# Lecture Notes: Fitting an Antibody Fv to a Thioesterase Domain

The target is a thioesterase domain-containing protein from Cellvibrio, and the binder is an antibody Fv with one heavy and one light chain. Every structure and every binding outcome here is a computed prediction from modelled complexes, not a laboratory measurement.

Target sequence: MNHSFDSVNNILTHHPLKALFNTHIRDYDSGRVVLELKTLDQFADIRRLRGTFGCIVDCLACIAGRDSIGDCSVSEYEINFHSSSFSHELVASASIEYSNTQCATYSCSIYAKEDSQNRLIAESQGTLFKN

Starting design: VH: EVQLVQSGAEVKKPGASVKVSCEASGYSFKFKVINWVRQATGQGPEWMGWMLPAVGRSGYAQKFQGRVTLTGDTSISTAYMELSSLRSEDTAVYYCARFVTNRRVGITKAFGLWGRGTLVTVSS VL: DIVMTQSPSILSASVGDRVTITCRASQTNYNRLAWYQQKPAEAPKLLIYKASNLESGVPSRFSGSGSGTEFTLTISSLQPDDFGIYYCQQSTDDPINFGQGTKVEIK

The two are predicted to dock like this:
């Protein structure tokens, strides 16, 4: 079942991620989602940004996985950080790489938004299980 | 370098079992599905099943259900295919293979990375 | 199960020829169609995935097209290195299936 842009927007409106970020859907298609995120001023500390990258990954992976396996949860994953530079404006992208009736796998990339070219700051891979 | 390195050729008698290994390097083995595909001389490839290392789950083509077991060991980035109750028609080259990943196009389920293959010969 | 049927089974061609191989699926609506080249004693090599996406490192003389139940692989100008066996593969539904193969040989 494909979800419309409005359906994804409704999920984001009620998502706990809103406690940490202002979010905007940049793009959505079956098995792929791109969000723009802006950190709230009180969370500009780099340690807190790194702790919240798991929240970003969880949100995007589960949105991307909905059309494949429905309501789902992240089971196991890893995050690799490529930059220590600060940015409060982020672009995050997740896509499903494999799915079947039992599980799915995803990849997720998080970029610092910059004028010339977005800079990769983190990558994640992991698995999703149907709830 | 991204690669899959398979164990060497095996000669088996009918009724025995064989276990072929496939060691991955150069990528994150844990979160990528590994597939097994066999090919008898003069025939097309035949998909046997998939295994996801992170969660230890696998699925099999119906033809092989009950005779094949696909497993992995994430500590050494190695996948295994075990085929039991061997018959002469199981003589084939056995490949491990991984799907191409391309974030722009999504799910491909196309085999971009293959092992060299392991010849398994079943003869009396 | 989805059955994949290739045509022709054997294709004799000369260097420089335009070669077309057809793959037909028993069920419609596929984007998950791949093409492989296989040389003797080697693993299959991916050429095309999702019907028309060229795999990295594959020469541009290879192209894929089609939708629904009929797909084609085209080699615009056959080279000596292109002789071998070609397979199509579907993965829309499990089990993943391959066509029976098309052998491209020197005329």

Residues are numbered sequentially along each chain, not by an antibody scheme.

The starting design sits mainly on target β-strands and leans on its heavy chain. In CDR-H1, heavy Phe31 packs across target Glu76, Tyr77, Glu78, Gln125 and Gly126. Beside it, heavy Lys30 and Lys32 form salt bridges with target Glu76 and Glu97, and heavy Ser28 hydrogen-bonds to target Glu78. CDR-H2 lies over target Thr105, Thr127 and Phe129. CDR-H3 covers the strand around target Ile96 and Tyr98, and heavy Arg103 reaches target Ser109.

Each mutant is built on the working design, the best one so far, and replaces it only if it ranks better.

## 1. Heavy F31M + V55I

Heavy Phe31, in CDR-H1, packs on target Glu76, Tyr77, Glu78, Gln125 and Gly126. Heavy Val55, in CDR-H2, packs on target Phe129. Methionine removes an aromatic ring; isoleucine adds a little nonpolar bulk.

The mutant ranks far worse, and the working design stands. The model gives no reliable placement, so new contacts cannot be read. Losing the broad ring at 31 is a plausible cause, but the pair does not isolate it.

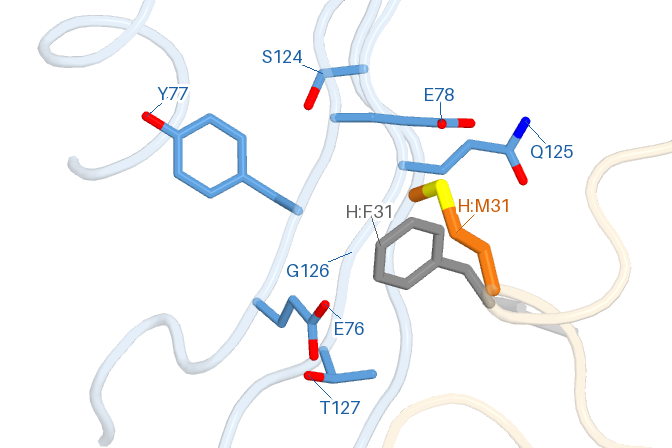
Heavy F31M laid onto the earlier design's pose, with the old side chain gray, the new one orange and target residues, including Glu76, Tyr77, Glu78 and Gln125, blue. Here and below, any dashes link polar atoms that lie close in one sampled model; the text follows the consensus of the predictions, so the two can differ.

## 2. Heavy V33I + F99Y

Heavy Val33 (CDR-H1) and heavy Phe99 (CDR-H3) both pack on target Tyr98. The first substitution enlarges a nonpolar side chain; the second adds a hydroxyl to an aromatic ring.

Predicted binding is much weaker, so neither substitution is kept. No trustworthy pose shows what the new residues touch. Perhaps the space around Tyr98 has little room for extra atoms, though either substitution could be responsible.

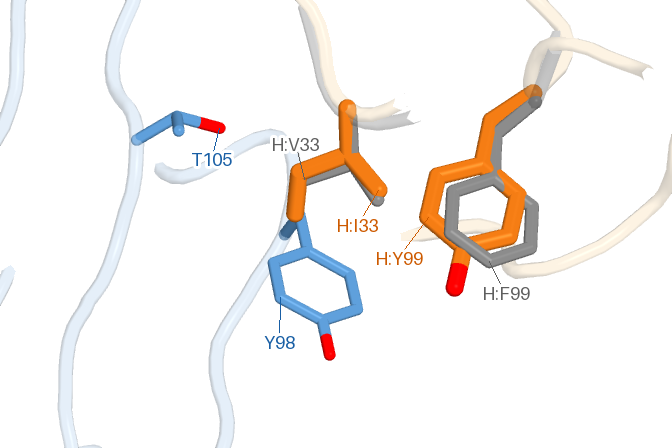
Heavy V33I and F99Y laid onto the earlier design's pose, with target Tyr98 and Thr105.

## 3. Heavy L52I + R57F

Both positions are in CDR-H2. Heavy Leu52 packs on target Thr105 and Thr127, while heavy Arg57 packs on target Phe129. Isoleucine keeps leucine's size but changes its branching; phenylalanine swaps a long, charged chain for a ring.

This is a far poorer predicted binder, and the working design is unchanged. The mutant's interface is not modelled dependably. Loss of the positive charge at 57 may contribute, but the role of L52I remains open.

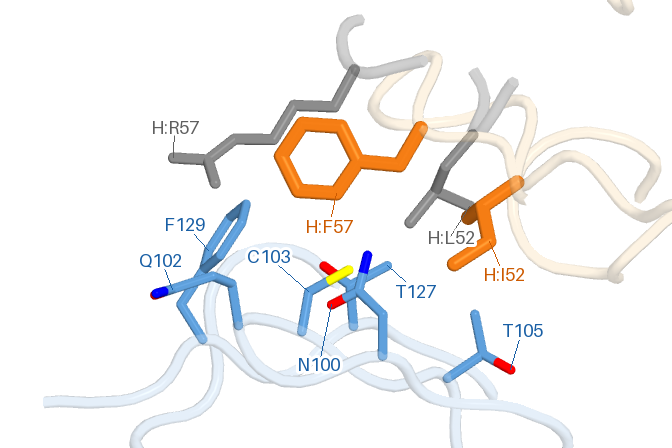
Heavy L52I and R57F near target residues including Thr105, Thr127 and Phe129.

## 4. Heavy V33D + R103E

Heavy Val33 packs on target Tyr98, and heavy Arg103, in CDR-H3, hydrogen-bonds to target Ser109. One substitution puts a charge in a nonpolar position; the other reverses a charge.

The pair is predicted to be strongly deleterious and is dropped. Its contacts cannot be assigned with confidence. A likely factor is the added negative charge, since this face of the target already carries Glu76, Glu78 and Glu97.

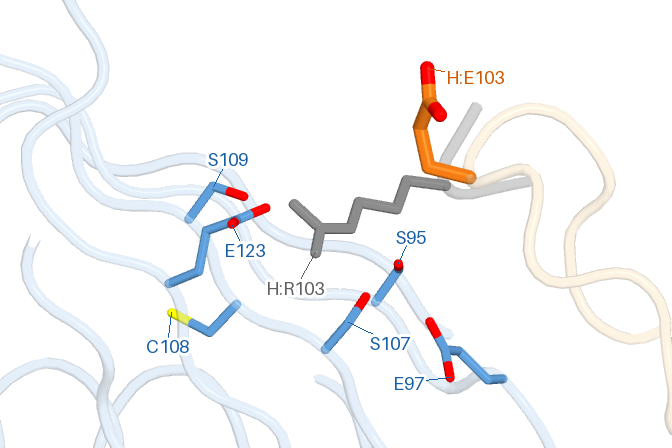
Heavy R103E laid onto the earlier design's pose, with target residues including Ser95, Glu97, Ser107 and Ser109.

## 5. Heavy F31H + I107H

Heavy Phe31 returns, with its broad packing from target Glu76 to Gly126. Heavy Ile107, in CDR-H3, packs on target Ile96 and Tyr98. Both become histidine, which is aromatic but more polar than either original residue.

The mutant ranks far worse; the working design keeps Phe31 and Ile107. Once more, the new contacts are unresolved. The likely problem is polarity in nonpolar packing positions, with the blame undivided between the two.

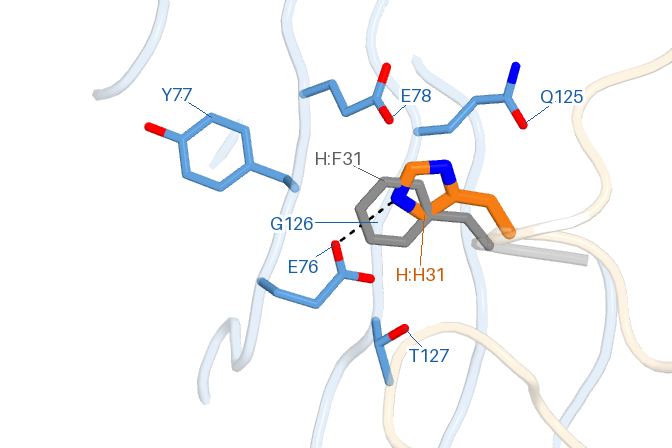
Heavy F31H with target residues including Glu76, Tyr77, Glu78 and Gln125.

## 6. Heavy R57L + K109F

Heavy Arg57 packs on target Phe129. Heavy Lys109, in CDR-H3, packs on target Tyr98 and hydrogen-bonds to the backbone of target Ser99. Both substitutions replace a positive charge with a nonpolar side chain.

Predicted binding drops sharply, and the working design remains in place. The model does not settle on an interface. Phenylalanine's side chain cannot make the hydrogen bond that Lys109 makes, which may explain part of the loss.

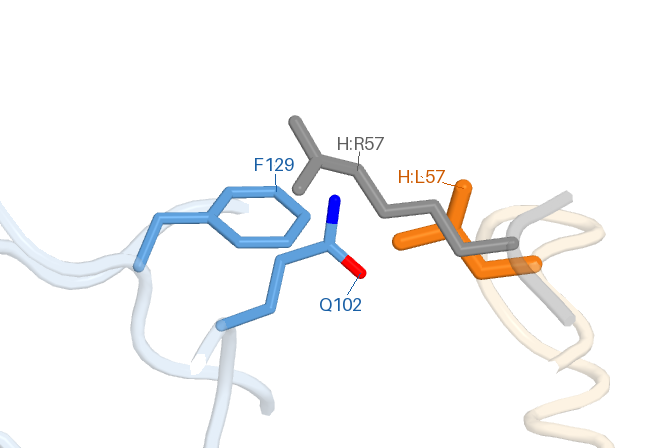
Heavy R57L with target Gln102 and Phe129.

## 7. Heavy K32S + R103T

Heavy Lys32, in CDR-H1, forms a salt bridge with target Glu97 and hydrogen-bonds to target Gln125. Heavy Arg103 hydrogen-bonds to target Ser109. Both become short, uncharged, polar residues.

The result is a much poorer predicted binder, so both basic residues stay. No firm contacts can be listed for the replacements. Serine cannot form the salt bridge to Glu97, a probable cost, though R103T may also contribute.

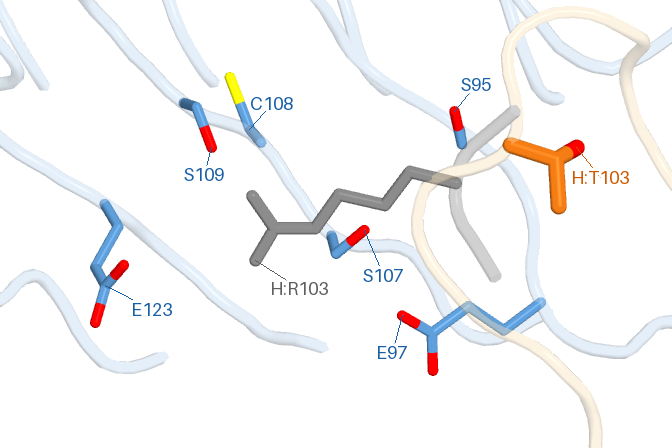
Heavy R103T with target residues including Ser95, Glu97, Ser107 and Ser109.

## 8. Heavy R104E + I107L

Heavy Arg104, in CDR-H3, has no steady target contact. Heavy Ile107 packs on target Ile96 and Tyr98. The first substitution reverses a charge; the second retains size and nonpolar character but moves the branch point.

The pair ranks far worse and is not carried forward. The pose is too uncertain to show what changed. Charge reversal at 104 might be unfavorable near this acidic face, but the contacts do not establish a cause.

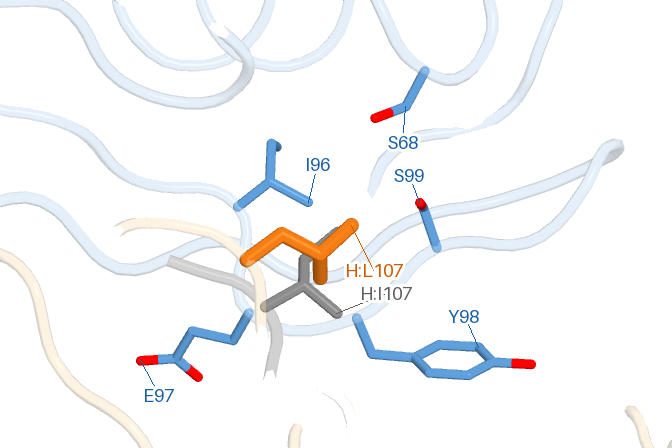
Heavy I107L with target residues including Ile96, Glu97, Tyr98 and Ser99.

## 9. Heavy R57K + light A51V

Heavy Arg57 packs on target Phe129. Light Ala51, in CDR-L2, has no steady target contact. Lysine preserves the positive charge and a long chain; valine is slightly larger than alanine.

This mutant ranks better and becomes the working design, carrying both substitutions. Heavy Lys57 still packs on Phe129, while light Val51 remains without a steady contact. Retaining length and charge at 57 probably makes that exchange tolerable, but the contacts do not explain the gain.

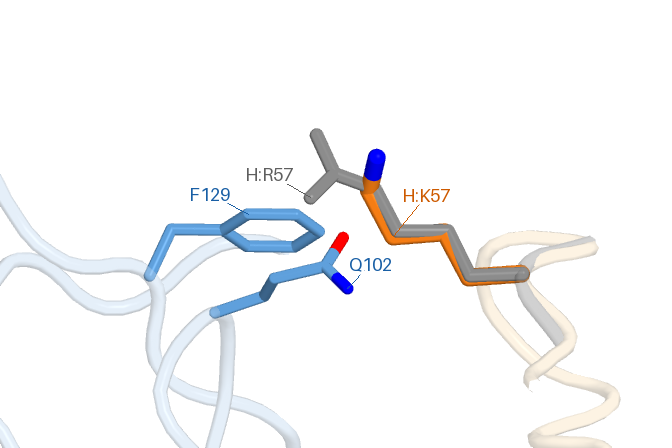
Heavy R57K with target Gln102 and Phe129.

## 10. Heavy R104E + light D93N

Neither heavy Arg104 nor light Asp93, in CDR-L3, has a steady target contact in the working design. The heavy substitution reverses a positive charge; the light one removes a negative charge at nearly constant size.

Predicted binding is far weaker, and the working design is retained. The mutant has no dependable interface to compare. An added acid facing an acidic surface is one possible reason, but the role of light D93N is unknown.

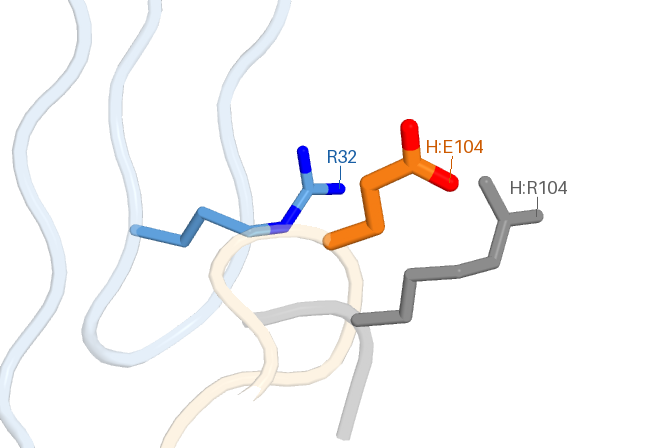
Heavy R104E with target Arg32.

## 11. Heavy S28L + V55I

Heavy Ser28, in CDR-H1, hydrogen-bonds to target Glu78, and heavy Val55 packs on target Phe129. Leucine gives up the polar hydroxyl for nonpolar bulk, while isoleucine modestly enlarges valine.

The pair is predicted to be beneficial, and both substitutions enter the working design. Heavy Leu28 now packs on target Glu78 and Gln125, and heavy Ile55 packs on target Cys103. Extra nonpolar contact may outweigh the lost hydrogen bond, although the two contributions are not separated.

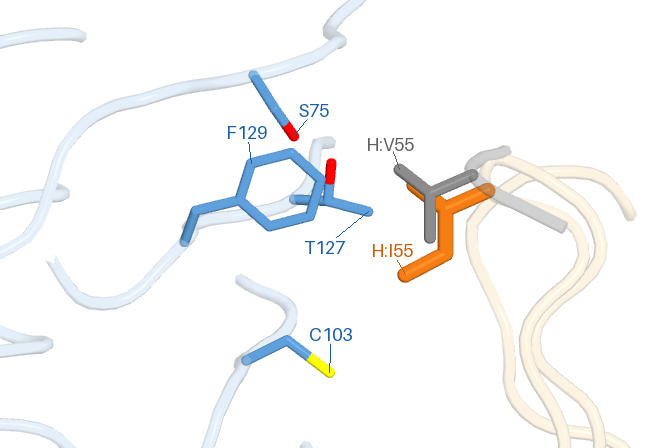
Heavy V55I with target Ser75, Cys103, Thr127 and Phe129.

## 12. Heavy V33E + L52F

Heavy Val33 packs on target Tyr98, and heavy Leu52 packs on target Thr105 and Thr127. Glutamate brings length and negative charge; phenylalanine brings a bulkier ring.

The mutant is predicted to be severely deleterious, leaving the working design as it was. Its new contacts are not defined. A charged group replacing valine's nonpolar packing is a reasonable suspect, but the larger residue at 52 could also matter.

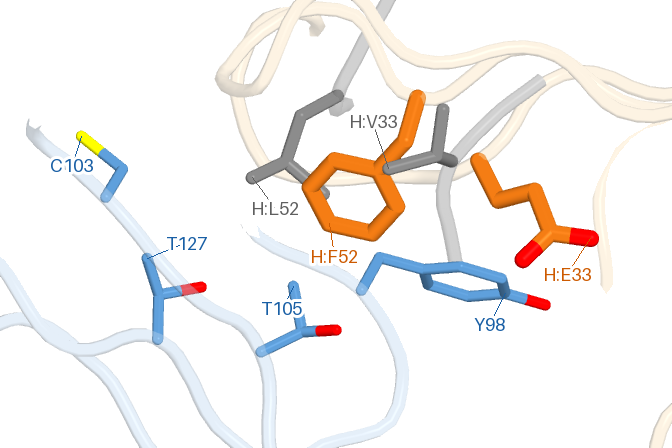
Heavy V33E and L52F with target Tyr98, Cys103, Thr105 and Thr127.

## 13. Heavy G106F + I107Y

These neighbors are in CDR-H3. Heavy Gly106 makes only slight contact with target Ile96; heavy Ile107 packs on target Ile96 and Tyr98. Both substitutions introduce large aromatic side chains.

It ranks far worse, and the working design keeps Gly106 and Ile107. The model cannot place the altered loop confidently. Two added rings may simply be too bulky here, though the pair cannot show which is worse.

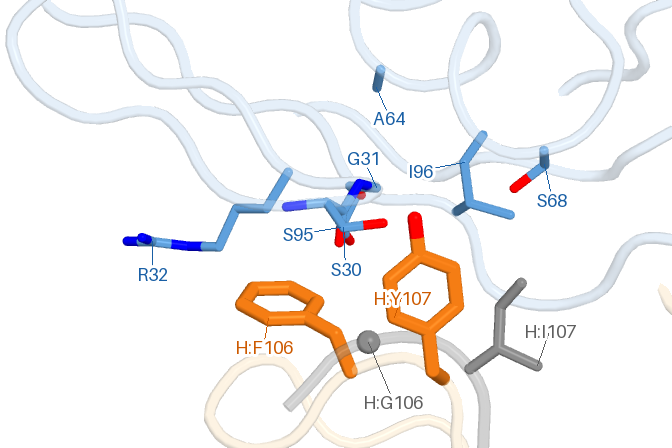
Heavy G106F and I107Y with target residues including Arg32, Ser68, Ser95 and Ile96.

## 14. Heavy W50L + I55Y

Heavy Trp50, in CDR-H2, lightly touches target Tyr98 and Asn100. Heavy Ile55 packs on target Cys103. Leucine removes a large aromatic system, whereas tyrosine adds a ring and a hydroxyl.

Predicted binding is much poorer, so Trp50 and Ile55 remain. No stable set of new contacts emerges. The changes in bulk may disturb the packing of CDR-H2, but the contribution of each is unresolved.

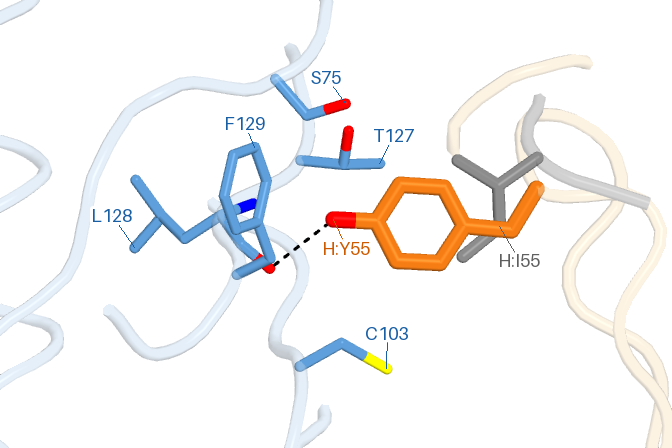
Heavy I55Y with target residues including Cys103, Thr127 and Phe129.

## 15. Heavy I55V + I107L

Heavy Ile55 packs on target Cys103, and heavy Ile107 on target Ile96 and Tyr98. The substitutions trim one nonpolar residue and move the branch point of another.

Despite its modest chemistry, this mutant is a far poorer predicted binder, and the working design holds. The pose is again unreliable. Side-chain shape at 107 may matter, but the known contacts do not explain so large a loss.

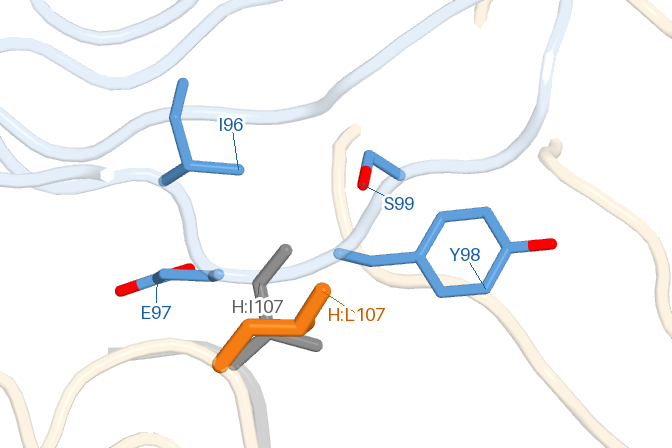
Heavy I107L with target Ile96, Glu97, Tyr98 and Ser99.

## 16. Heavy R103K + G106E

In the working design, heavy Arg103 packs on target Ser95 and hydrogen-bonds to target Ser107 and Ser109, while its backbone hydrogen-bonds to target Arg32. Heavy Gly106 lightly touches target Ile96. Lysine keeps the positive charge; glutamate adds bulk and a negative charge.

The pair ranks far worse and is set aside. Heavy Lys103 only grazes Ser95 and Ser107, and heavy Glu106 has no steady contact. Positive charge alone apparently does not replace arginine's contacts, although G106E may share the blame.

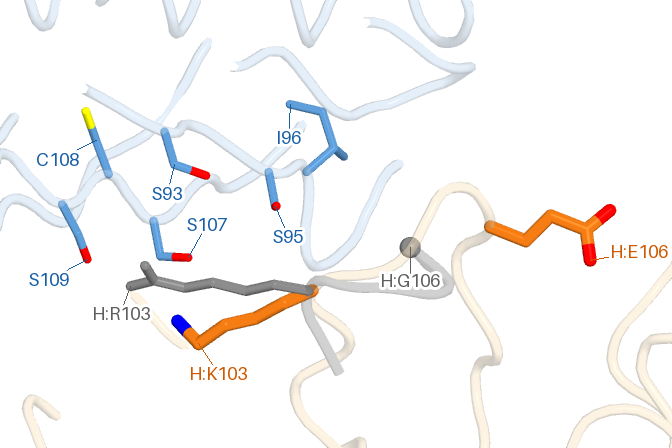
Heavy R103K and G106E with target residues including Ser95, Ile96, Ser107 and Ser109.

## 17. Heavy G56S + light P95S

Heavy Gly56, in CDR-H2, and light Pro95, in CDR-L3, lack steady target contacts. Both become serine, a small polar residue.

The mutant ranks better, and both substitutions join the working design. Neither serine gains a steady contact. Elsewhere, heavy Trp50 now packs on target Asn100, and light Asp94 hydrogen-bonds to target Thr101 and its backbone. These gains may help, but how the serines lead to them is unclear.

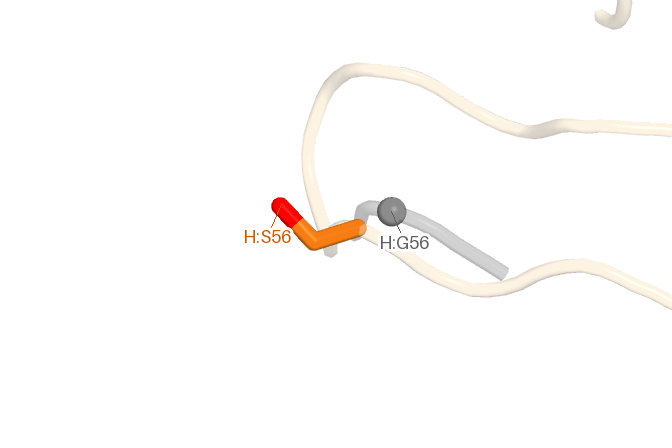
Heavy G56S, with no target residue close enough to be drawn.

## The final design

The last working design is the best overall and ranks far better than the start. It carries heavy S28L, V55I, G56S and R57K, with light A51V and P95S.

Final design: VH: EVQLVQSGAEVKKPGASVKVSCEASGYLFKFKVINWVRQATGQGPEWMGWMLPAISKSGYAQKFQGRVTLTGDTSISTAYMELSSLRSEDTAVYYCARFVTNRRVGITKAFGLWGRGTLVTVSS VL: DIVMTQSPSILSASVGDRVTITCRASQTNYNRLAWYQQKPAEAPKLLIYKVSNLESGVPSRFSGSGSGTEFTLTISSLQPDDFGIYYCQQSTDDSINFGQGTKVEIK

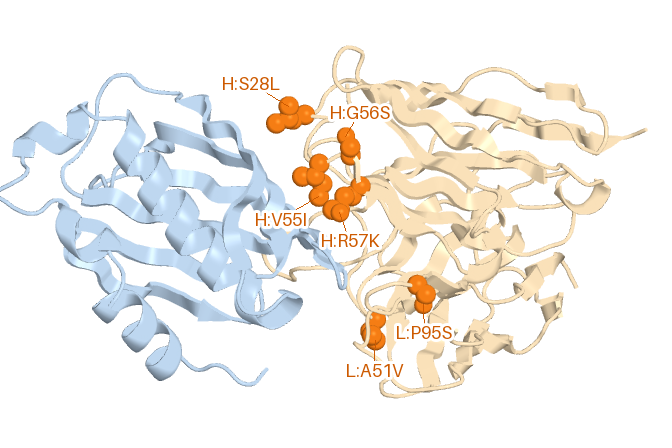
The whole final complex, with the target pale blue, the binder pale orange and the side chains that differ from the start shown as orange spheres.

## What this target wants from a binder

The predictions favor a heavy chain that combines nonpolar packing with well-placed positive charge. At 31, they favor phenylalanine over methionine or histidine. Near target Tyr98, they favor valine at 33, phenylalanine at 99 and isoleucine at 107; every tested departure sits in a losing pair. Leucine at 52 and tryptophan at 50 also look worth keeping.

Basic residues suit the acidic patches: Lys30 pairs with target Glu76, and Lys32 with Glu97. Arginine is favored at 103, where glutamate, threonine and lysine all appear in losing pairs. Lys109 looks useful beside target Tyr98 and Ser99. At 57, lysine is accepted, while phenylalanine and leucine occur only in losing pairs.

Leucine at 28 and isoleucine at 55 are favored together, but their separate effects are unknown. Light Asp93 and Asp94 offer a smaller contact area around target Thr101.

The predictions advise against new acids at heavy 33, 103, 104 or 106, and against large side chains at 106. These are cautions, not proofs: every trial changes two residues at once, so single-substitution tests would be the natural next step.